# Fitting a nanobody to the surface of RaiA

How do you bind a surface that mixes oily side chains with polar groups? The site considered here, on the ribosome-associated translation inhibitor RaiA, has a loop carrying a methionine next to an asparagine, followed by a helix where an aspartate sits among hydrophobic residues. A binder has to cover the oily parts while offering hydrogen bonds to the polar groups it takes away from water.

The target sequence: MITNLTITGVKYELNDTTKRYIEKKIGPLDRFLPRHARKSVTADVKIKQIDNPGGNKYEVEVIINVPDKVITAKDSTMNVLAAVDIVETKLNGQLRRYKDDTLAHVGRSRGVLARFKRSFRRG

The starting nanobody: DVQLVESGGGLVQPGGSLRLSCAASGFTTDNVVLGWFRQAPGKEREFIGSIYLRNDLTFYAVSEKGRFTISRDNSKNTLYLQMNSLRPEDTAVYYCAAEFVSLSGSYFYWGQGTLVTVSS

The two are predicted to dock like this:
């Protein structure tokens, strides 16, 4: 669970139902992070009403800060909760890529170290 | 083609109830938000609430005070607006709208509207 999660309404009155839904959907996203990133992860959620003719449209932007990277996604609909779901799906994909990239980097470092040790043995 | 056809409007007495229907067709995806709006004479169009078709999440305007309920038929082709405890200020043309979300942006489609008159 992301413990440092901030939710801000811009031209939008944030109610408890919406806050709880955002926490339910965005909070567990640390499950897709490597262990070391989970301790420092923060999330900023901004909700703003975007005016269009005759209707209410709401933009949800989520900014996730992890070691050495900022991961962000946004979308807008006339249903704030739908926008949260869509943004969560976008973030899911980006977080999985971040994890894969981090694990590949660690594996590459281990391979270099192992090669260096073999070189010493022969020489 | 996307089509939205509202029905169920009419004359109702204060304190009464009315259920509006929106026949929605022509969708090739469930990444759609269906919504209800209304426009009273001389006023801007007002958002009432919406439902996300993918998972049936409903969202109501902050100003909505629980007199109106959005629901959908199990066939998923009809959107309903149940209006209870109606007041003369609820007199308006009620519109159904569909919002399609894509990578290139979003698209809105509007129905023709159905008139609700709340009067003695």
């Amino acid at each position: 669970m992301i413990t440092n999660l901030t939710i801000t309404g811009v031209k939008y009155e944030l109610n408890d139902t919406t806050k709880r839904y955002i926490e339910k959907k965005i909070g567990p996203l640390d499950r897709f992070l490597p262990r070391h990133a989970r301790k420092s992860v923060t999330a900023d959620v901004k909700i703003k009403q975007i005016d269009n003719p005759g209707g209410n449209k709401y933009e949800v932007e989520v900014i996730i800060n992890v070691p050495d990277k900022v991961i962000t996604a946004k979308d807008s609909t006339m249903n704030v909760l739908a926008a949260v779901d869509i943004v969560e799906t976008k973030l899911n994909g980006q977080l999985r890529r971040y994890k894969d990239d981090t694990l590949a980097h660690v594996g590459r470092s281990r391979g270099v170290l192992a090669r260096f040790k073999r070189s010493f043995r022969r020489g | 083609d996307v089509q939205l056809v509202e029905s169920g409007g009419g004359l109702v007495q204060p304190g009464g109830s009315l259920r509006l229907s929106c026949a929605a067709s022509g969708f090739t995806t469930d990444n759609v938000v269906l919504g209800w709006f209304r426009q009273a004479p001389g006023k801007e169009r007002e958002f009432i609430g919406s439902i996300y078709l993918r998972n049936d999440l409903t969202f109501y305007a902050v100003s909505e005070k629980g007199r109106f309920t959005i629901s959908r038929d199990n066939s998923k082709n009809t959107l309903y607006l149940q209006m209870n405890s109606l007041r003369p200020e609820d007199t308006a043309v009620y519109y159904c709208a569909a919002e399609f979300v894509s990578l290139s942006g979003s698209y809105f489609y509007w129905g023709q509207g159905t008139l609700v008159t709340v009067s003695s």

All structures and binding changes described here come from computer modelling, and none has been measured. Residues are numbered sequentially along each chain, without an antibody numbering scheme. Each variant is built on the best design so far and compared with it.

1. How does R54K/V101L affect recognition of the target? Predicted recognition improves greatly, and both mutations are carried forward. In the binder's third variable loop, CDR3, Val101 rested on target Thr77, whereas the longer Leu101 reaches Ile86 on the target helix. In CDR2, Arg54 had no lasting contact, and Lys54 only grazes target Asp85. That aspartate now takes a hydrogen bond from binder Tyr52 instead of Asn55, and binder Leu103 meets target Thr89, although binder Glu99 loses its salt bridge to target Lys57. Better coverage of the helix is a plausible reason for the gain, but neither mutation can be credited alone.

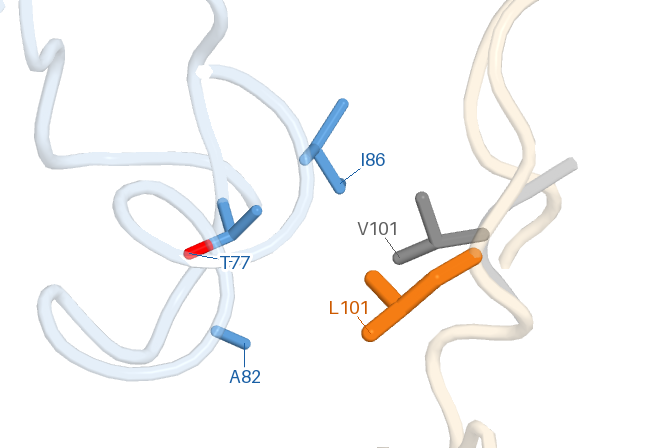
V101L beside target Thr77, Ala82 and Ile86, with the old binder laid onto the new pose, the old side chain in gray, the new one in orange and the target's residues in blue. Here and below, any dashes link polar atoms that lie close in one sampled model; the text goes by what most predictions agree on, which may be fewer bonds.

2. Is Y52L harmful or helpful? Very harmful, according to the prediction. Tyr52 in CDR2 lies across target Leu81, Ala82 and Asp85 and hydrogen bonds to the aspartate. Leucine keeps only the contact with Ala82, and the hydrogen bond from binder Asn55 to target Tyr21 also disappears. Tyrosine seems to suit this mixed patch because its ring covers the hydrophobic residues while its hydroxyl can partner the charged one.

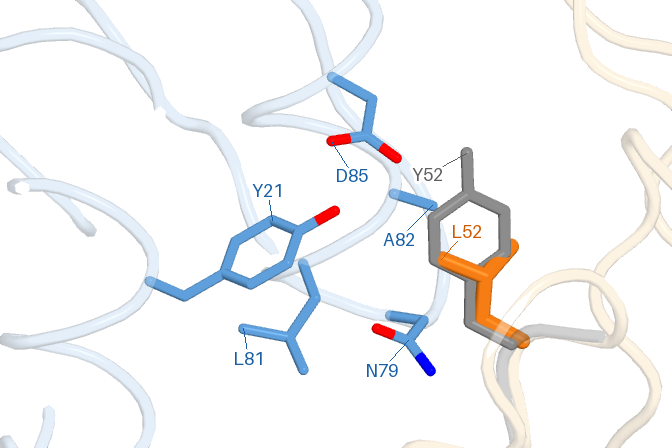
Y52L with target Tyr21, Asn79, Leu81, Ala82 and Asp85.

3. Is Y52L/F108I predicted to improve on the best design so far? No, it is a large step backward. Leu52 merely brushes target Asn79 and Ala82, with no hydrogen bond to Asp85. In CDR3, Phe108 covered target Gly55, Asn56 and Met78, while Ile108 sits against target Lys57. Binder Glu99 regains its salt bridge to that lysine, but this apparently cannot make up for what is lost. Since Y52L does badly alone, the cost of F108I remains unclear.

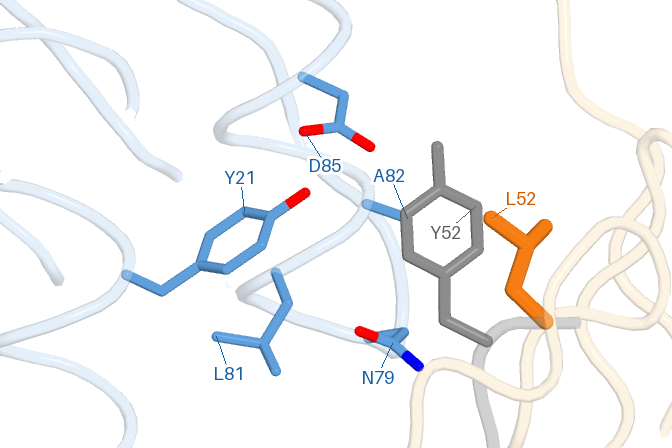
Y52L in the double mutant, near target Tyr21, Asn79, Leu81, Ala82 and Asp85.

4. Is S50M/F108T a tighter or a looser binder than the best design so far? It is predicted to be much looser. Ser50 in CDR2 fits against target Met78 and hydrogen bonds to its backbone and to Asn79. Methionine is larger and has no hydroxyl, while threonine at binder position 108 removes a ring that also touched Met78. The model cannot place this variant reliably, so damage around that target loop is an inference from the old contacts.

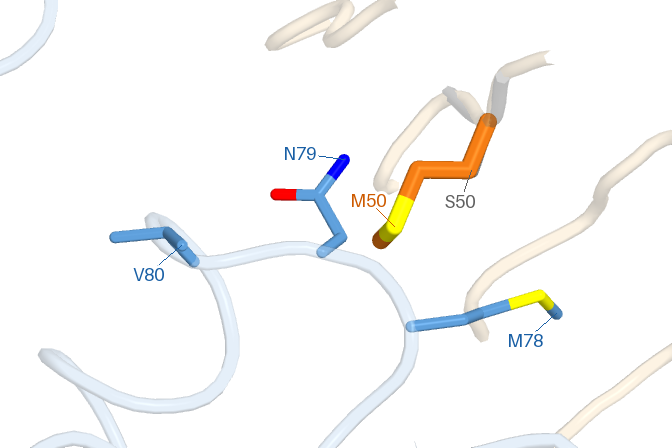
S50M near target Met78, Asn79 and Val80, with the variant laid onto the earlier design's pose.

5. Is G35I/F108L worth synthesizing if the goal is tighter binding? No, it is expected to bind far worse. Gly35 in CDR1 hardly reached target Met78, and Ile35 now presses against it. Binder Leu108 still touches Met78 but gives up target Gly55 and Asn56. Meanwhile, binder Val33 and Phe47 both lose their contact with Met78. The added bulk may disturb the fit around the methionine, though the loss of the Phe108 ring could also contribute.

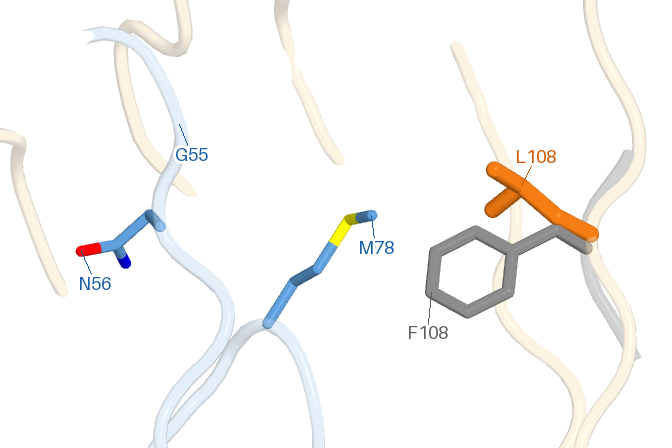
F108L with target Gly55, Asn56 and Met78.

6. Does V33F/S50V represent an improvement in binding? No, the model predicts a large regression. Val33 in CDR1 sat against target Met78 and Asn79, the same residues that binder Ser50 hydrogen bonds to. Phenylalanine needs much more room at position 33, and a valine side chain at position 50 cannot form hydrogen bonds. Either could spoil the fit, but there is no trustworthy structure of the complex to tell us which.

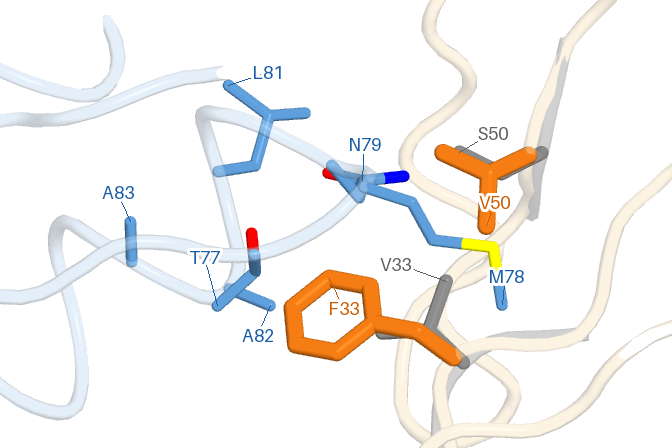
V33F/S50V near target Thr77, Met78, Asn79 and Ala82, with the variant laid onto the earlier design's pose.

7. What does A97F do to recognition of the target? Predicted recognition suffers badly. Ala97, at the base of CDR3, only skims target Met78. Phenylalanine makes fuller contact, but binder Ser50 and Glu99 stop packing against that same methionine. The ring probably crowds a space that was already well filled, gaining its own contact at its neighbours' expense.

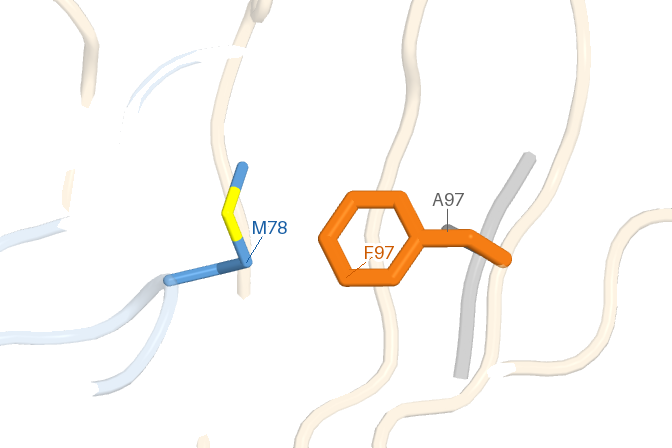
A97F beside target Met78.

8. Is L57G harmful or helpful? Helpful, the model suggests, and the mutation is carried forward. Leu57 in CDR2 leaned on target Tyr21 and Leu81 while its backbone hydrogen bonded to target Asn79. Glycine gives up the side-chain contacts and keeps the hydrogen bond. The contacts alone do not explain the gain. Glycine may relieve crowding, or allow a backbone shape that other residues find strained.

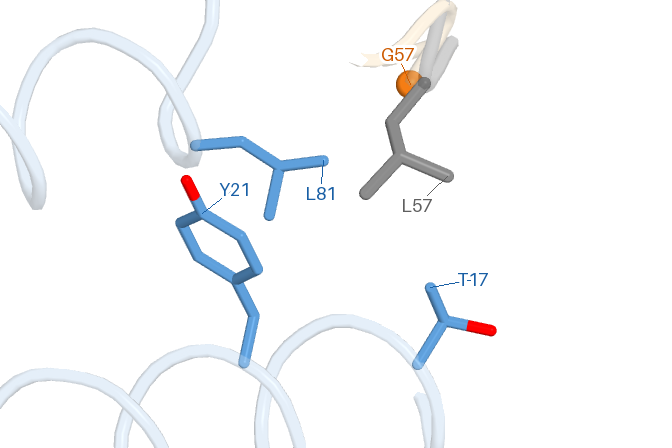
L57G with target Thr17, Tyr21 and Leu81.

9. Is Y52K/F108S predicted to be an improvement on the best design so far? No, it is a long way behind. The binder loses the ring of Tyr52, which lay on the target helix, and that of Phe108, which lay on target Met78. Lysine could in principle pair with target Asp85, but it offers no flat face for packing, and serine is small and polar. No dependable binding arrangement emerges, so the new contacts are unknown.

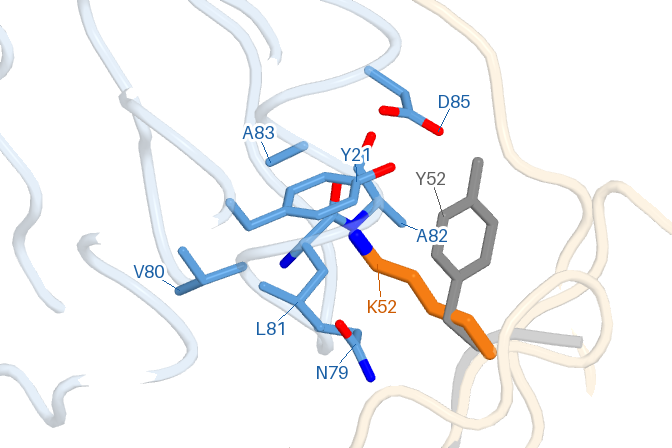
Y52K near target Tyr21, Leu81, Ala82 and Asp85, with the variant laid onto the earlier design's pose.

10. Does L34R/S50M make a tighter or a looser binder? A far looser one, by the computed ranking. Leu34 in CDR1 has only a marginal contact with target Met78. This position usually points into the nanobody's core, where arginine could upset the fold, and S50M again removes the hydroxyl facing target Met78 and Asn79. Both explanations are tentative, because the model finds no convincing way to seat this variant.

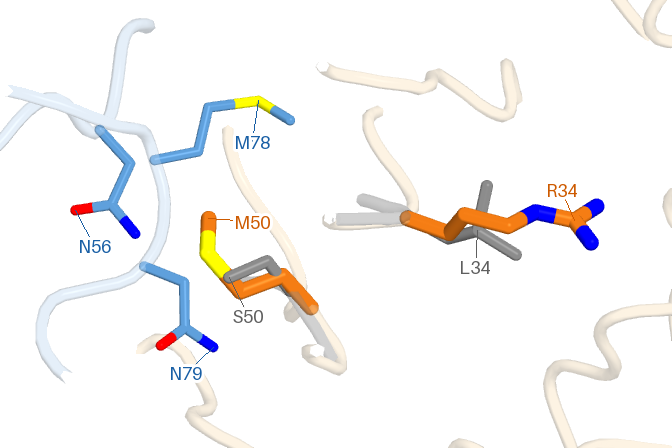
L34R/S50M with target Asn56, Met78 and Asn79.

11. Would G57K be worth making for tighter binding? No, its predicted binding is much worse. The new lysine in CDR2 keeps the backbone hydrogen bond to target Asn79 and adds contact with target Leu81. Further away, framework Phe47 loses its backbone hydrogen bond to target Gly54 and its contact with Gly55, and framework Phe37 moves from target Asn56 to Gly55. A long side chain here may shift the binder enough to disturb its hold on that other target loop.

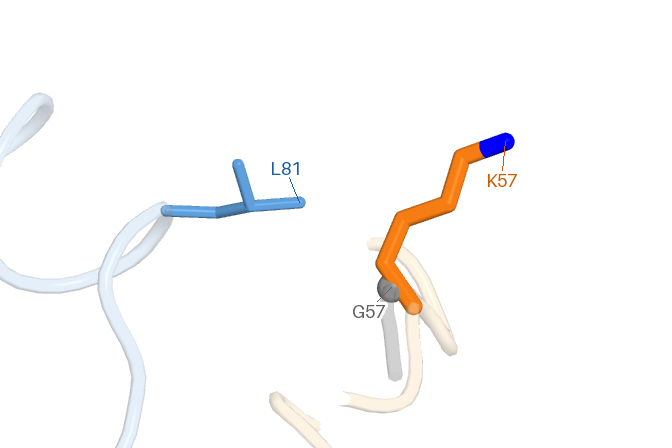
G57K beside target Leu81.

12. Does E99S improve binding to the target? No, it is a large predicted regression. Glu99 in CDR3 runs along target Thr77 and Met78 and hydrogen bonds to the Met78 backbone. Serine scarcely reaches the methionine, and binder Val62 also loses its packing against target Tyr58. Glu99 has no salt bridge to the target in the best design so far, so its value probably lies in its reach and its hydrogen bond.

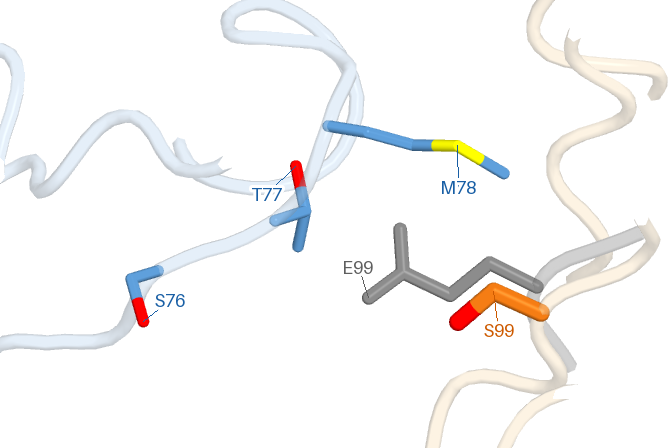
E99S with target Ser76, Thr77 and Met78.

13. How does G57A affect recognition? Recognition suffers in the model. Binder Ala57 retains the backbone hydrogen bond to target Asn79, and its methyl group touches target Leu81. Leucine, lysine and alanine all make contact with Leu81, yet all rank below glycine. This suggests that flexibility or clearance at position 57 matters more than extra packing.

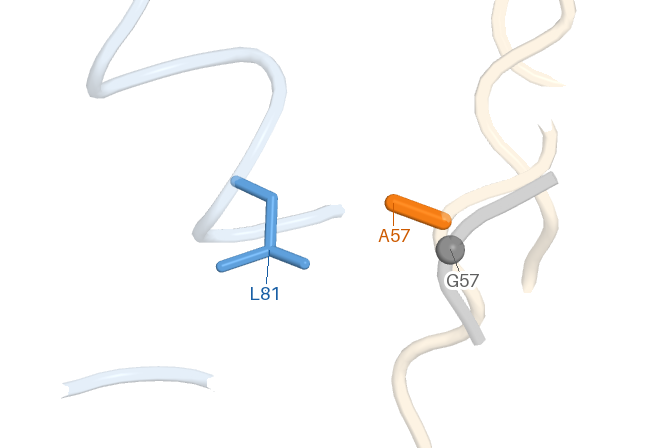
G57A beside target Leu81.

14. Is L101V/S102K harmful or helpful? Harmful, going by the prediction. In the best design so far, binder Leu101 spans target Thr77 and Ile86, while the shorter valine keeps only Ile86. Binder Ser102 lightly touched target Asp75 and Ile86, and lysine just brushes the latter. A new salt bridge between binder Lys54 and target Asp85 does not rescue the variant. The result fits a preference for leucine at position 101, although S102K may share the blame.

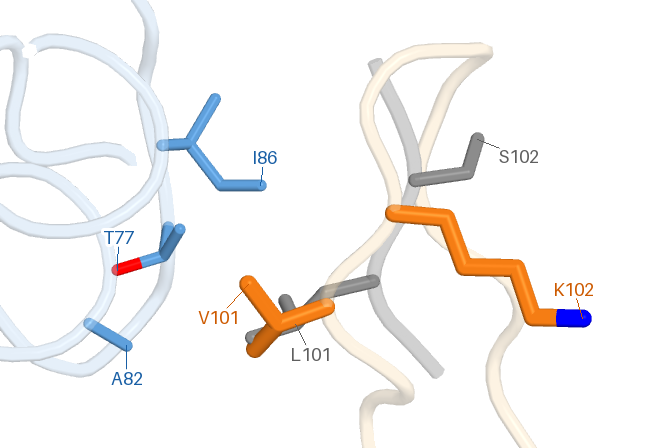
L101V/S102K with target Thr77, Ala82 and Ile86.

15. Is V33I/S50T predicted to beat the best design so far? No, it is a step backward. Binder Ile33 keeps target Met78 and Asn79 and adds Thr77 and Ala82. Binder Thr50 touches Met78 and Asn79 but, despite its hydroxyl, loses serine's hydrogen bonds to them. Elsewhere, binder Phe59 comes away from target Tyr58 and Val80, and binder Lys54 pairs with target Asp85 while approaching the like charge of target Lys25. Even these conservative mutations seem, together, to exceed the room available.

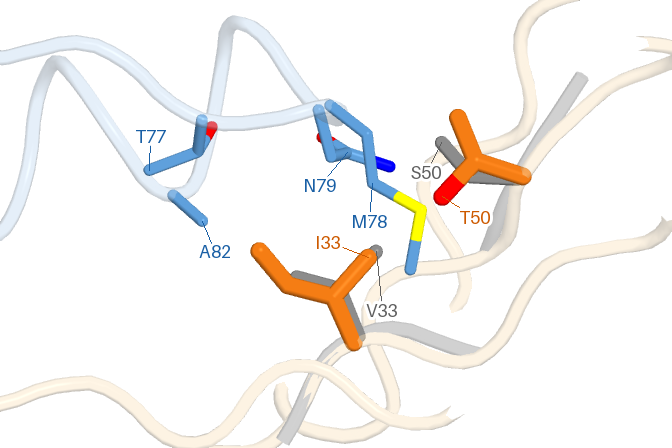
V33I/S50T with target Thr77, Met78, Asn79 and Ala82.

16. Is E99H/F108T tighter or looser than the best design so far? Looser, the model predicts. Binder His99 makes only glancing contact with target Met78, without glutamate's packing or its hydrogen bond to the backbone. Binder Thr108 has no persistent target contact, where Phe108 rested on Met78. Both CDR3 mutations withdraw from the same methionine, which probably accounts for the decline.

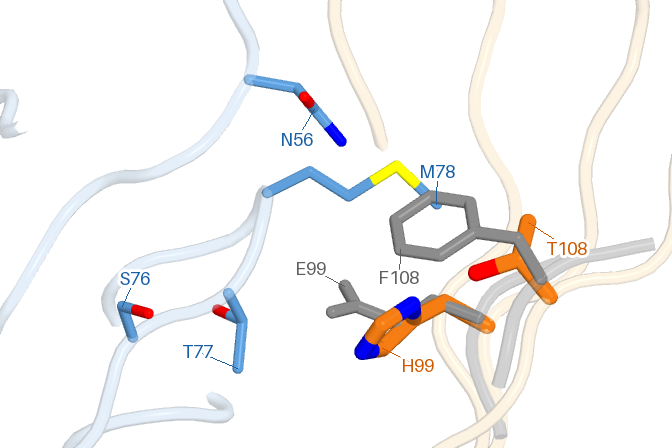
E99H/F108T with target Asn56, Ser76, Thr77 and Met78.

17. Is V33M/G57E worth synthesizing for tighter binding? No, it is expected to bind much worse. Binder Met33 adds target Thr77 and Ala82 to valine's contacts, and binder Glu57 touches target Leu81 while keeping the backbone hydrogen bond to Asn79. These added contacts do not explain the drop. Losing glycine at position 57 is a reasonable suspect, given the other variants there, but the larger residue at position 33 may contribute too.

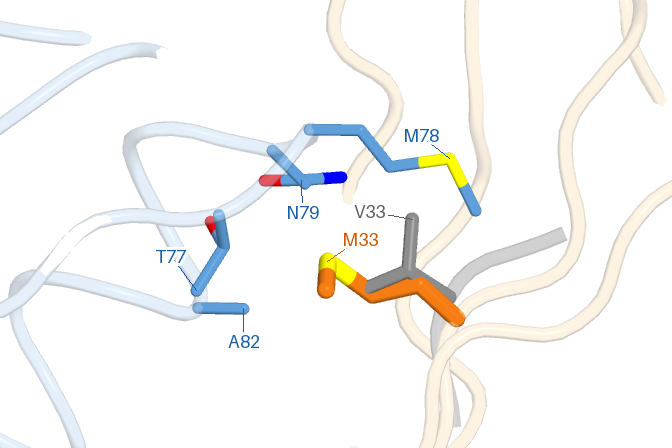
V33M with target Thr77, Met78, Asn79 and Ala82.

The best design overall is variant 8, which carries R54K/L57G/V101L. It is predicted to bind far better than the starting nanobody, and its interface is modelled with confidence.

Its sequence: DVQLVESGGGLVQPGGSLRLSCAASGFTTDNVVLGWFRQAPGKEREFIGSIYLKNDGTFYAVSEKGRFTISRDNSKNTLYLQMNSLRPEDTAVYYCAAEFLSLSGSYFYWGQGTLVTVSS

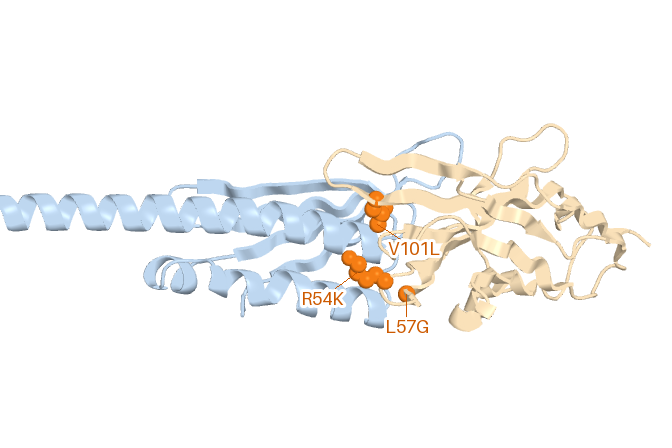
The whole final complex, with the target in pale blue, the binder in pale orange and the side chains that differ from the start as orange spheres.

What does RaiA want from a binder? The predictions favor a close fit around target Met78 and Asn79. Binder Val33, Phe37, Phe47 and Phe108 give the methionine hydrophobic surroundings, while a small serine at position 50 and a longer glutamate at position 99 hydrogen bond to its backbone. Target Asn79 finds its polar partners in Ser50 and the backbone of binder position 57, where glycine fares best of the residues tried.

Along the target helix, the predictions favor tyrosine at binder position 52, to cover Leu81 and Ala82 and hydrogen bond to Asp85. Leucine at binder position 101 appears to suit target Thr77 and Ile86, although that position is never changed alone.

The predictions argue against shortening binder Glu99, replacing Tyr52 with leucine, or adding bulk at positions 57 and 97. Larger residues at binder positions 33, 35 and 50 and replacements for Phe108 also look risky, though that evidence comes only from paired mutations. On this surface, preserving the existing hydrogen bonds and the fit around Met78 appears to count for more than adding contacts.